Side-chain replacements in a minibinder against an FeS cluster biogenesis protein

The target was an FeS cluster biogenesis domain-containing protein from Pseudomonadota, possibly one domain of a longer chain. Its sequence was: MIKITDAAAAQIRAANNNPDVFEMILRVAAYQEDDGSVNYGMGFDTEREADEHLVVNGIEILIAASSTPYLQGVTLDFVEMNPGDMRFIFIPPYSAEDGPESDSEPDADATSAE

The binder was a helical, 65-residue minibinder that started as: PRAFERFRRTFIGENGPVYEIIELAESGRREEARRELERYIEGFRDEFSEPSRAVMEEFLEELKQ

Predicted complex (target, then binder):
């Protein structure tokens, strides 16, 4: 399951409060390039039949079926890249080949890495 | 119509994954912006719905002018 930090959620709400996208839902997207790297996208969109519709940290999101494998355990955060330069980043899960995401899900202190 | 502005607001422009496309377009580097947008459209061709794809295509057409 994708995760959204409080900082990201707040910024998503602010961006959604624009007349152009007010009634749309954030879509989080991913695809894999030929070299195996994953590219992430985000944008406001409308729901399709095959979409996964989630509520994460109070934010409605849509995920296309084709994106789903590449978004498992990903964290969407909103961080300062440089002074005054805030951006959304996608933090992929790290695992030691065992899939620690399932082990840390139930009782992690909301921050499974720390 | 302001296809660029609609693209920027729809795809979380200055703070999101299309940041480089926005920078290129704003700096007048239209051919570079067009190429990067084409790569973005092709890569996410199955991911976004028709209304959002239309926003990307309208911006692409604007960059070609």
């Amino acid at each position: 399951m994708i995760k959204i930090t409080d900082a990201a959620a707040a910024q998503i709400r602010a961006a959604n409060n624009n007349p152009d996208v007010f009634e749309m839902i954030l879509r989080v997207a991913a695809y894999q390039e030929d070299d195996g790297s994953v590219n992430y996208g985000m944008g406001f969109d409308t729901e399709r039949e095959a979409d996964e519709h989630l509520v994460v940290n109070g934010i409605e999101i849509l995920i296309a079926a084709s994106s789903t494998p590449y978004l498992q355990g990903v964290t969407l955060d909103f961080v300062e890249m440089n002074p005054g330069d805030m951006r959304f980043i996608f933090i992929p899960p790290y695992s030691a080949e065992d899939g620690p995401e399932s082990d840390s899900e139930p009782d992690a202190d909301a921050t499974s890495a720390e | 119509p302001r296809a660029f502005e609609r693209f920027r607001r729809t795809f979380i422009g200055e703070n999101g994954p299309v940041y480089e496309i926005i920078e290129l377009a704003e700096s007048g580097r239209r051919e570079e912006a067009r190429r990067e947008l084409e790569r973005y459209i092709e890569g996410f061709r199955d991911e976004f719905s028709e209304p959002s794809r239309a926003v990307m295509e309208e911006f692409l057409e604007e960059l070609k002018q």

The site lay mainly on the target's strands, including R27 to Y31, N39 to D45, F78 and M86 to F88. Target loops added N18, D20, V21, M24, T46, R48 and A64, and helices added Q11, S66 and S67. Nothing was measured: every structure and outcome here came from computational prediction. Each trial made replacements in the template, meaning the best design up to that point, and was compared with it.

Trial 1 made R9N and T10V in the binder's first helix and E14Q in the following loop. R9 had rested against target N18, T10 had shared a backbone hydrogen bond with target F44, and E14 had grazed target M86. With these replacements, predicted binding went up, and the variant became the template. N9 hydrogen-bonded to target N18 and D20, while V10 kept the backbone bond and packed against target V21. Q14 engaged the target through a hydrogen bond to Q11, packing against F78 and a backbone bond to F88. These gains probably outweighed contacts lost by binder F11 and N15, although no single replacement could be credited.

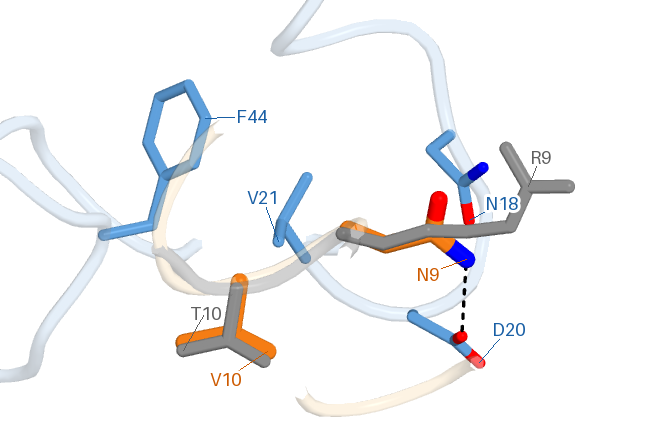
R9N and T10V beside target N18, D20, V21 and F44, with old side chains gray, new ones orange and target residues blue. Dashes in these pictures mark polar contacts in a single prediction; the text follows the consensus of the predictions, so the two can differ.

Trial 2 made S49K in the loop before the fourth helix and S52H within that helix. Both serines had hydrogen-bonded to target D45, and S49 also to target T46. When the pair was modeled, the complex was destabilized. K49 only leaned on target R48, and H52 kept a bond to the backbone of target F44 but merely packed against D45. The short serine hydroxyls probably fitted a hydrogen-bond geometry that longer side chains could not reproduce.

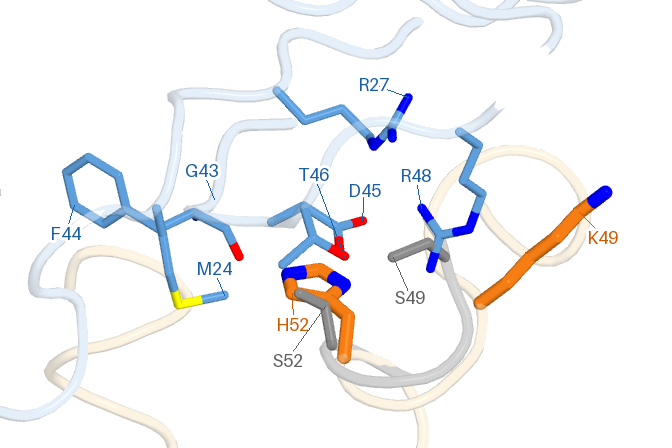
S49K and S52H near target F44, D45, T46 and R48.

Trial 3 made Y19D in the second helix and E47H in the third. Y19 had lain against target R87, while the E47 side chain had touched target A29 and hydrogen-bonded to target S66 and S67. The predicted effect on binding was about neutral, and the template stayed. D19 formed a salt bridge with target R87, and H47 lost the bond to target S66. Gain and loss may have canceled, or neither may have mattered much.

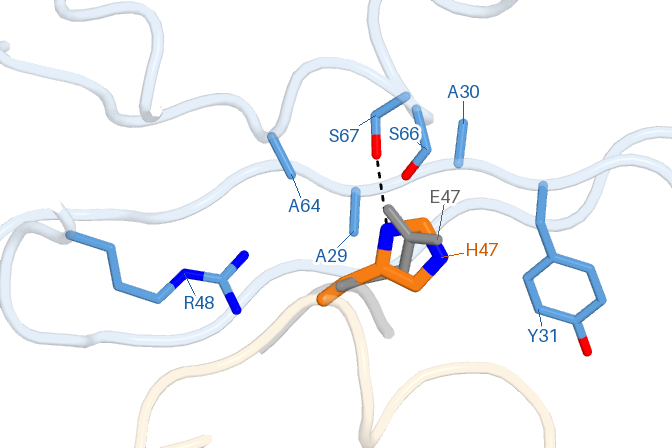
E47H near target A29, R48, S66 and S67.

Trial 4 made R6A in the first helix and F44E in the third. R6 had only brushed target D20, whereas binder F44 had spread across target A29, Y31, N39, Y40 and G41. Predicted binding was down against the template. E44 found no lasting contact, the binder shifted, and its Q14 lost hold of target Q11, F78 and F88. A carboxylate is costly to strip of water and was probably a poor substitute for a ring covering these strands.

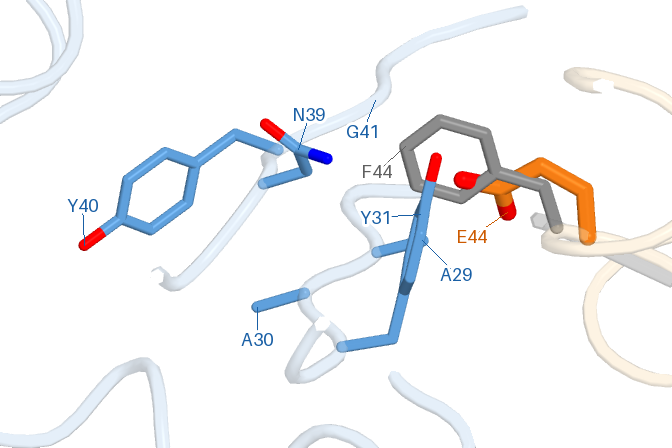
Binder F44E near target A29, Y31, N39, Y40 and G41.

Trial 5 made E47A, S49R and, in the fourth helix, P51L. E47 had reached target A29, S66 and S67, S49 had bonded to target D45 and T46, and P51 had scarcely met target T46. The set underperformed the template in the prediction. L51 gained packing against target M24, but the side-chain hydrogen bonds at binder positions 47 and 49 vanished, and R49 brought positive charge close to target R48. Either the lost bonds or repulsion could have been responsible.

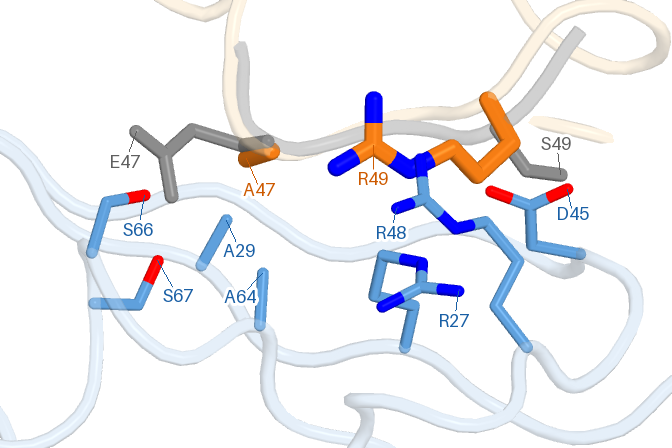
E47A and S49R near target D45, R48, S66 and S67.

Trial 6 made V10T and, in the third helix, Y40N. V10 had packed against target V21, and binder Y40 had skimmed target G41 and M42. Under these replacements, predicted affinity moved downward. T10 kept its backbone bond but lost target V21, N40 made no stable contact, and binder Q14 let go of target Q11 and F78. Threonine has a hydroxyl where valine has a methyl, which may have suited a nonpolar neighbor less well, though losing the tyrosine could also have mattered.

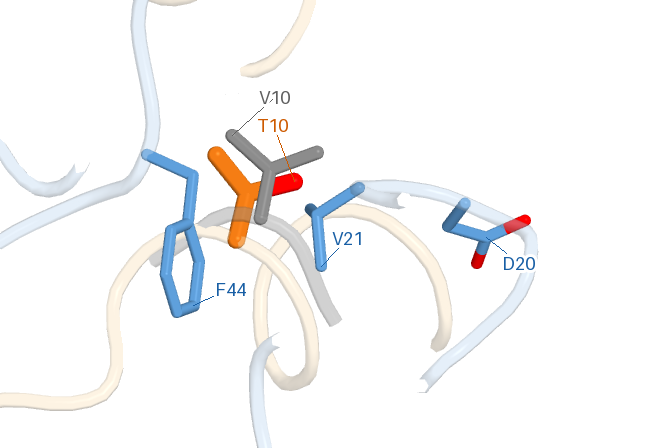
V10T near target D20, V21 and F44.

Trial 7 made V10I and, in the fourth helix, R53K. V10 had touched target V21, and R53 had sat near the like charge of target R48. With both in place, predicted binding stayed about level, so neither was kept. I10 reproduced valine's contacts, and K53 had no lasting contact with the target. Position 10 apparently had room for a larger side chain, and easing the charge pairing brought no evident benefit.

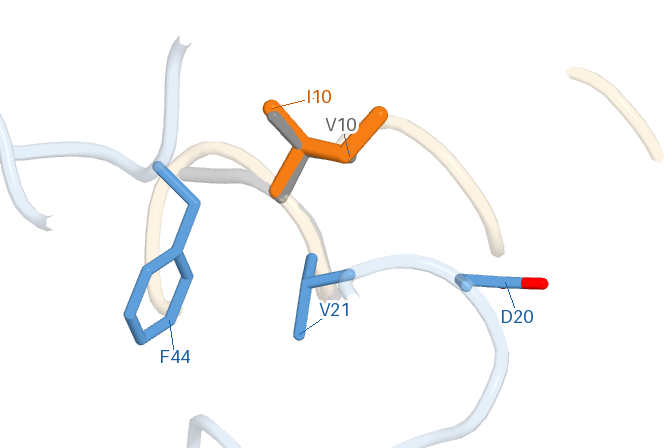
V10I near target D20, V21 and F44.

Trial 8 made S49Y and S52N, replacing the serines that had bonded to target D45 and, for S49, T46. The modeled complex was destabilized. Y49 only rested on target R48, and N52 held the backbone of target F44 but made no hydrogen bond to D45. Both new side chains were capable of hydrogen bonding, so, as in trial 2, size and reach seemed to matter more than polarity alone.

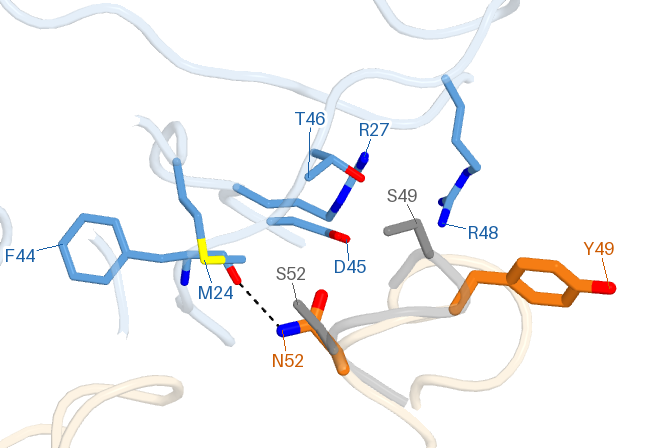
S49Y and S52N near target F44, D45, T46 and R48.

Trial 9 made N9R and V10R. N9 had hydrogen-bonded to target N18 and D20, and V10 had lain against target V21. Evaluated computationally for binding, the pair came out roughly neutral and was not carried forward. R9 formed a salt bridge with target D20, while R10 packed against target M24 and F44 and kept its backbone bond. Arginine's long hydrocarbon stem may have supplied packing that threonine could not.

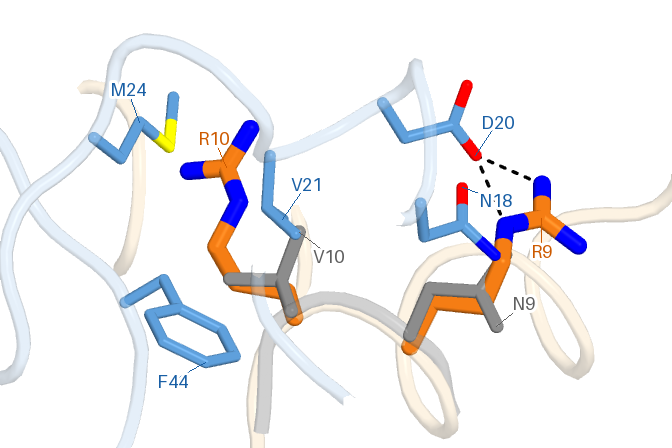
N9R and V10R near target N18, D20, V21, M24 and F44.

Trial 10 made E47A and, in the adjoining loop, F48L. The E47 side chain had met target A29, S66 and S67, and F48 had covered target R27, A29, M42 and G43. Computed binding fell below the template's. A47 and L48 were left with only backbone hydrogen bonds to the target. The smaller side chains probably left this surface poorly filled, though their separate costs were unknown.

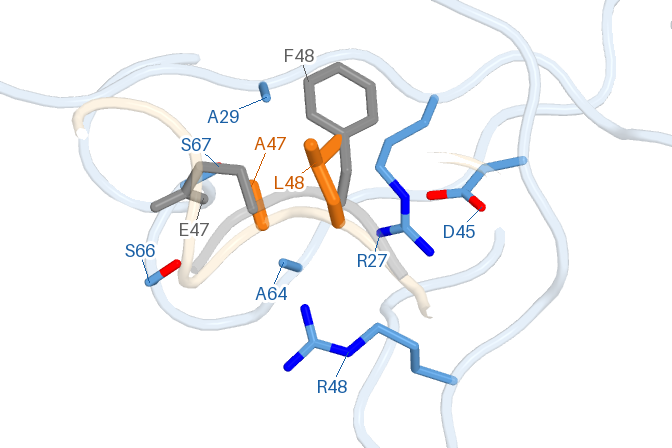
E47A and F48L near target R27, A29, R48, S66 and S67.

Trial 11 made Q14V and S52R. Q14 had engaged target Q11, F78 and F88, and S52 had hydrogen-bonded to target F44 and D45. In the prediction, this set underperformed the template by a wide margin. V14 merely packed against target F88, R52 did the same against target F44 and D45, and binder S49 lost its bond to target T46. Removing hydrogen bonds from separate parts of the interface at once may explain the size of the drop.

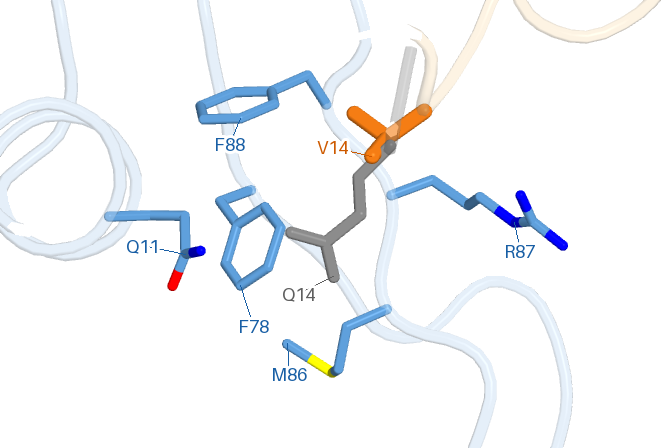
Q14V near target Q11, F78 and F88.

Trial 12 made E47F and, at the start of the fourth helix, E50P. E47 had touched target A29 and bonded to target S66 and S67, while E50 had no regular partner on the target. Under this pair, predicted affinity moved upward, and both replacements entered the template. F47 gave up the serine bonds, kept backbone bonds to target R27 and R48, and packed against target A29 and Y31. Binder F48 exchanged target A29 and M42 for D45. Aromatic packing plausibly repaid the lost bonds, but proline often suits a helix's first turn and may have helped by stiffening the binder.

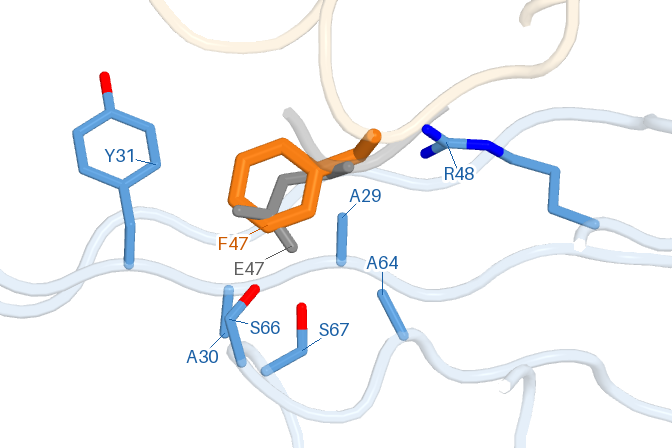
E47F near target A29, Y31, S66 and S67.

Trial 13 made F4M in the first helix, I12L in the following loop, and F44H. F4 had made no lasting target contact, I12 had nestled against target M42, G43, F44 and F88, and binder F44 had covered target A29, Y31 and N39 to G41. With these replacements, predicted binding went down. M4 stayed uninvolved and L12 kept isoleucine's partners, but H44 retained only target Y31. The smaller, more polar ring was the likeliest cause.

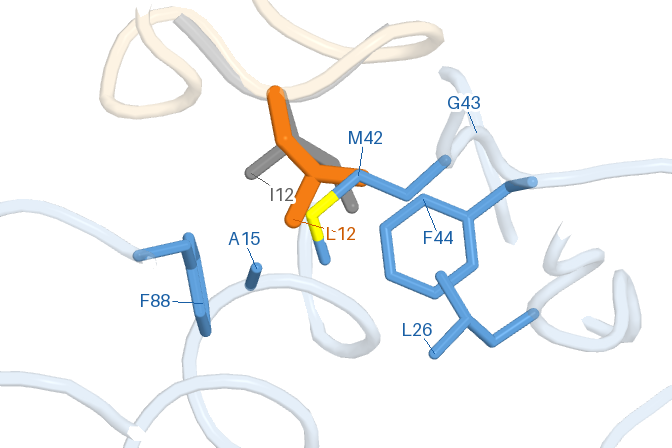
I12L near target M42, G43, F44 and F88.

Trial 14 made G16E, in the second helix, with F44H. G16 had no consistent target contact, and binder F44 had spanned the patch around target Y31 and Y40. When this was modeled, the complex was strongly destabilized. E16 formed a salt bridge with target R87, but H44 only grazed the patch. The ion pair evidently did not make up for the lost packing, and replacing glycine may itself have strained the binder.

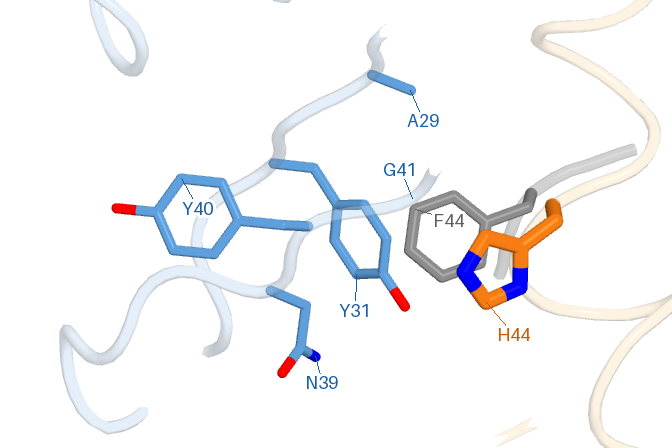
Binder F44H near target A29, Y31, N39, Y40 and G41.

Trial 15 combined N15S with G16E and F44H. N15, in the loop beside G16, had touched target M42, and binder F44 had covered its usual strand patch. The computed call on binding was unfavorable. S15 still touched target M42, E16 again paired with target R87, and H44 packed only against target Y31. The loss was smaller than in trial 14, suggesting that N15S softened the damage in this setting.

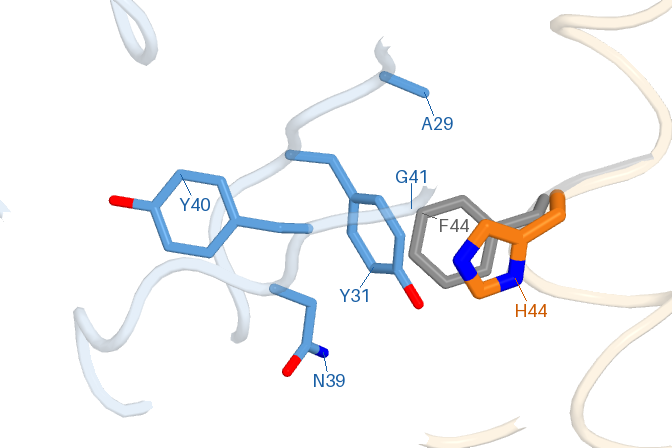
Binder F44H with target A29, Y31 and N39 to G41.

Trial 16 made G16E and F47A. G16 had lacked a target partner, while the F47 ring had lain on target A29 and Y31. Predicted binding was far down against the template. A47 kept only the backbone bonds, and E16 just brushed target R87 and F88 without a salt bridge. The design probably paid for losing the ring while gaining nothing from the added charge.

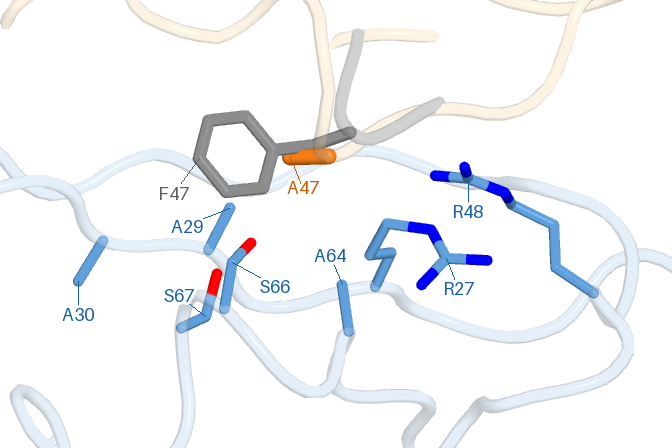
F47A near target R27, A29 and R48.

Trial 17 made N15S, F44H and F47A. N15 had touched target M42, and both phenylalanines had packed against target A29 and Y31. The set was predicted to underperform the template. S15 made a backbone bond to target F88, H44 packed against target A29, A30, Y31 and Y40, and A47 had no side-chain contact. Reduced aromatic packing was again a likely cause. That the drop was milder than in trials 14 and 16 hinted at a cost of G16E, a benefit of N15S, or both.

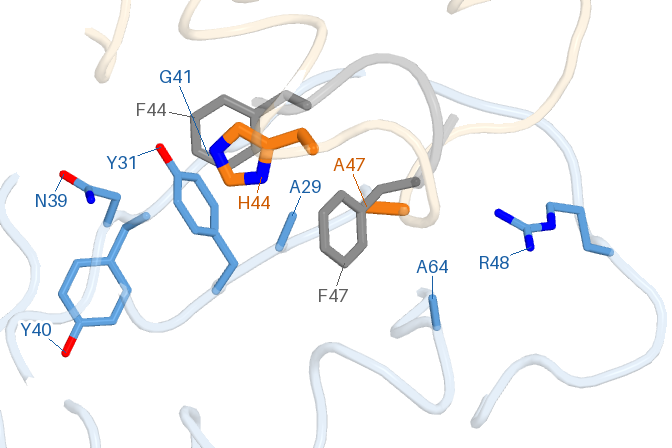
Binder F44H and F47A near target A29, Y31, Y40 and R48.

Trial 18 made I12L, F47A and, in the third helix, R30K. I12 had sat against target M42, G43, F44 and F88, F47 against target A29 and Y31, and R30 against nothing on the target. Under these replacements, expected affinity moved downward. L12 preserved the old contacts and K30 made none, leaving the missing ring at position 47 as the most plausible reason.

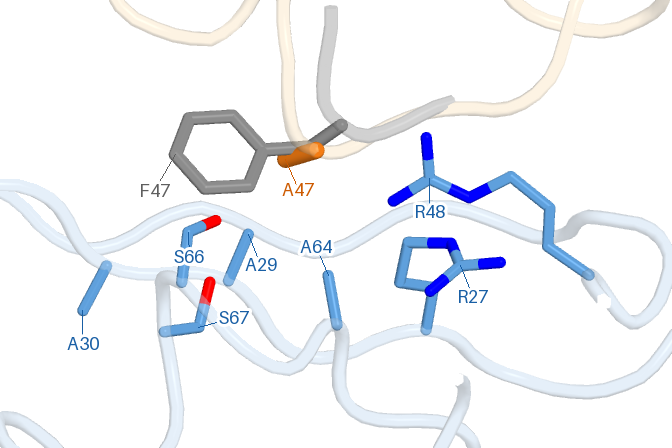
F47A with target R27, A29, A30 and R48.

The best design overall came from trial 12. It carried R9N, T10V, E14Q, E47F and E50P, and was predicted to bind far better than the starting design. Its sequence was: PRAFERFRNVFIGQNGPVYEIIELAESGRREEARRELERYIEGFRDFFSPPSRAVMEEFLEELKQ

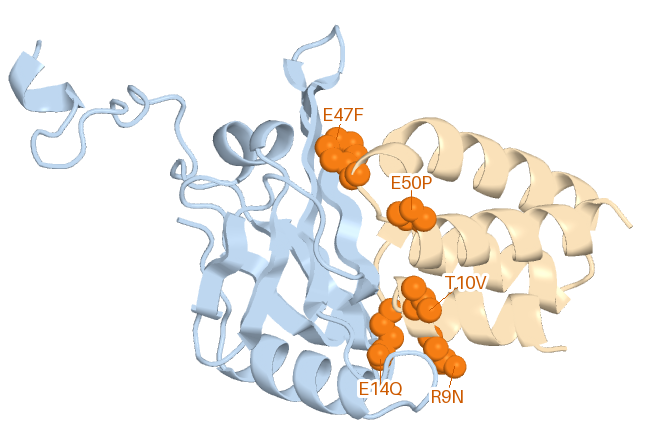
The final complex, with the target pale blue, the binder pale orange and side chains that differ from the start as orange spheres.

Because replacements always came in groups, the preferences at single positions remained inferences. The predictions favored phenylalanines at binder positions 44 and 47, covering the strands around target A29 and Y31, with F48 beside them. They favored small serines at 49 and 52 to hydrogen-bond around target D45, and glutamine at 14 to reach target Q11, F78 and F88. Position 12 stayed nonpolar throughout, against target M42, F44 and F88. Positions 9 and 10 were more tolerant, accepting asparagine or arginine near target D20, followed by valine, isoleucine or arginine for packing.

The predictions disfavored designs with glutamate or histidine at binder position 44, alanine at 47, bulky residues at 49 or 52, or glutamate in place of G16. No design that added a salt bridge to target D20 or R87 improved on its template. What the predictions favored for this target was aromatic cover of its strands, bordered by closely fitted hydrogen bonds.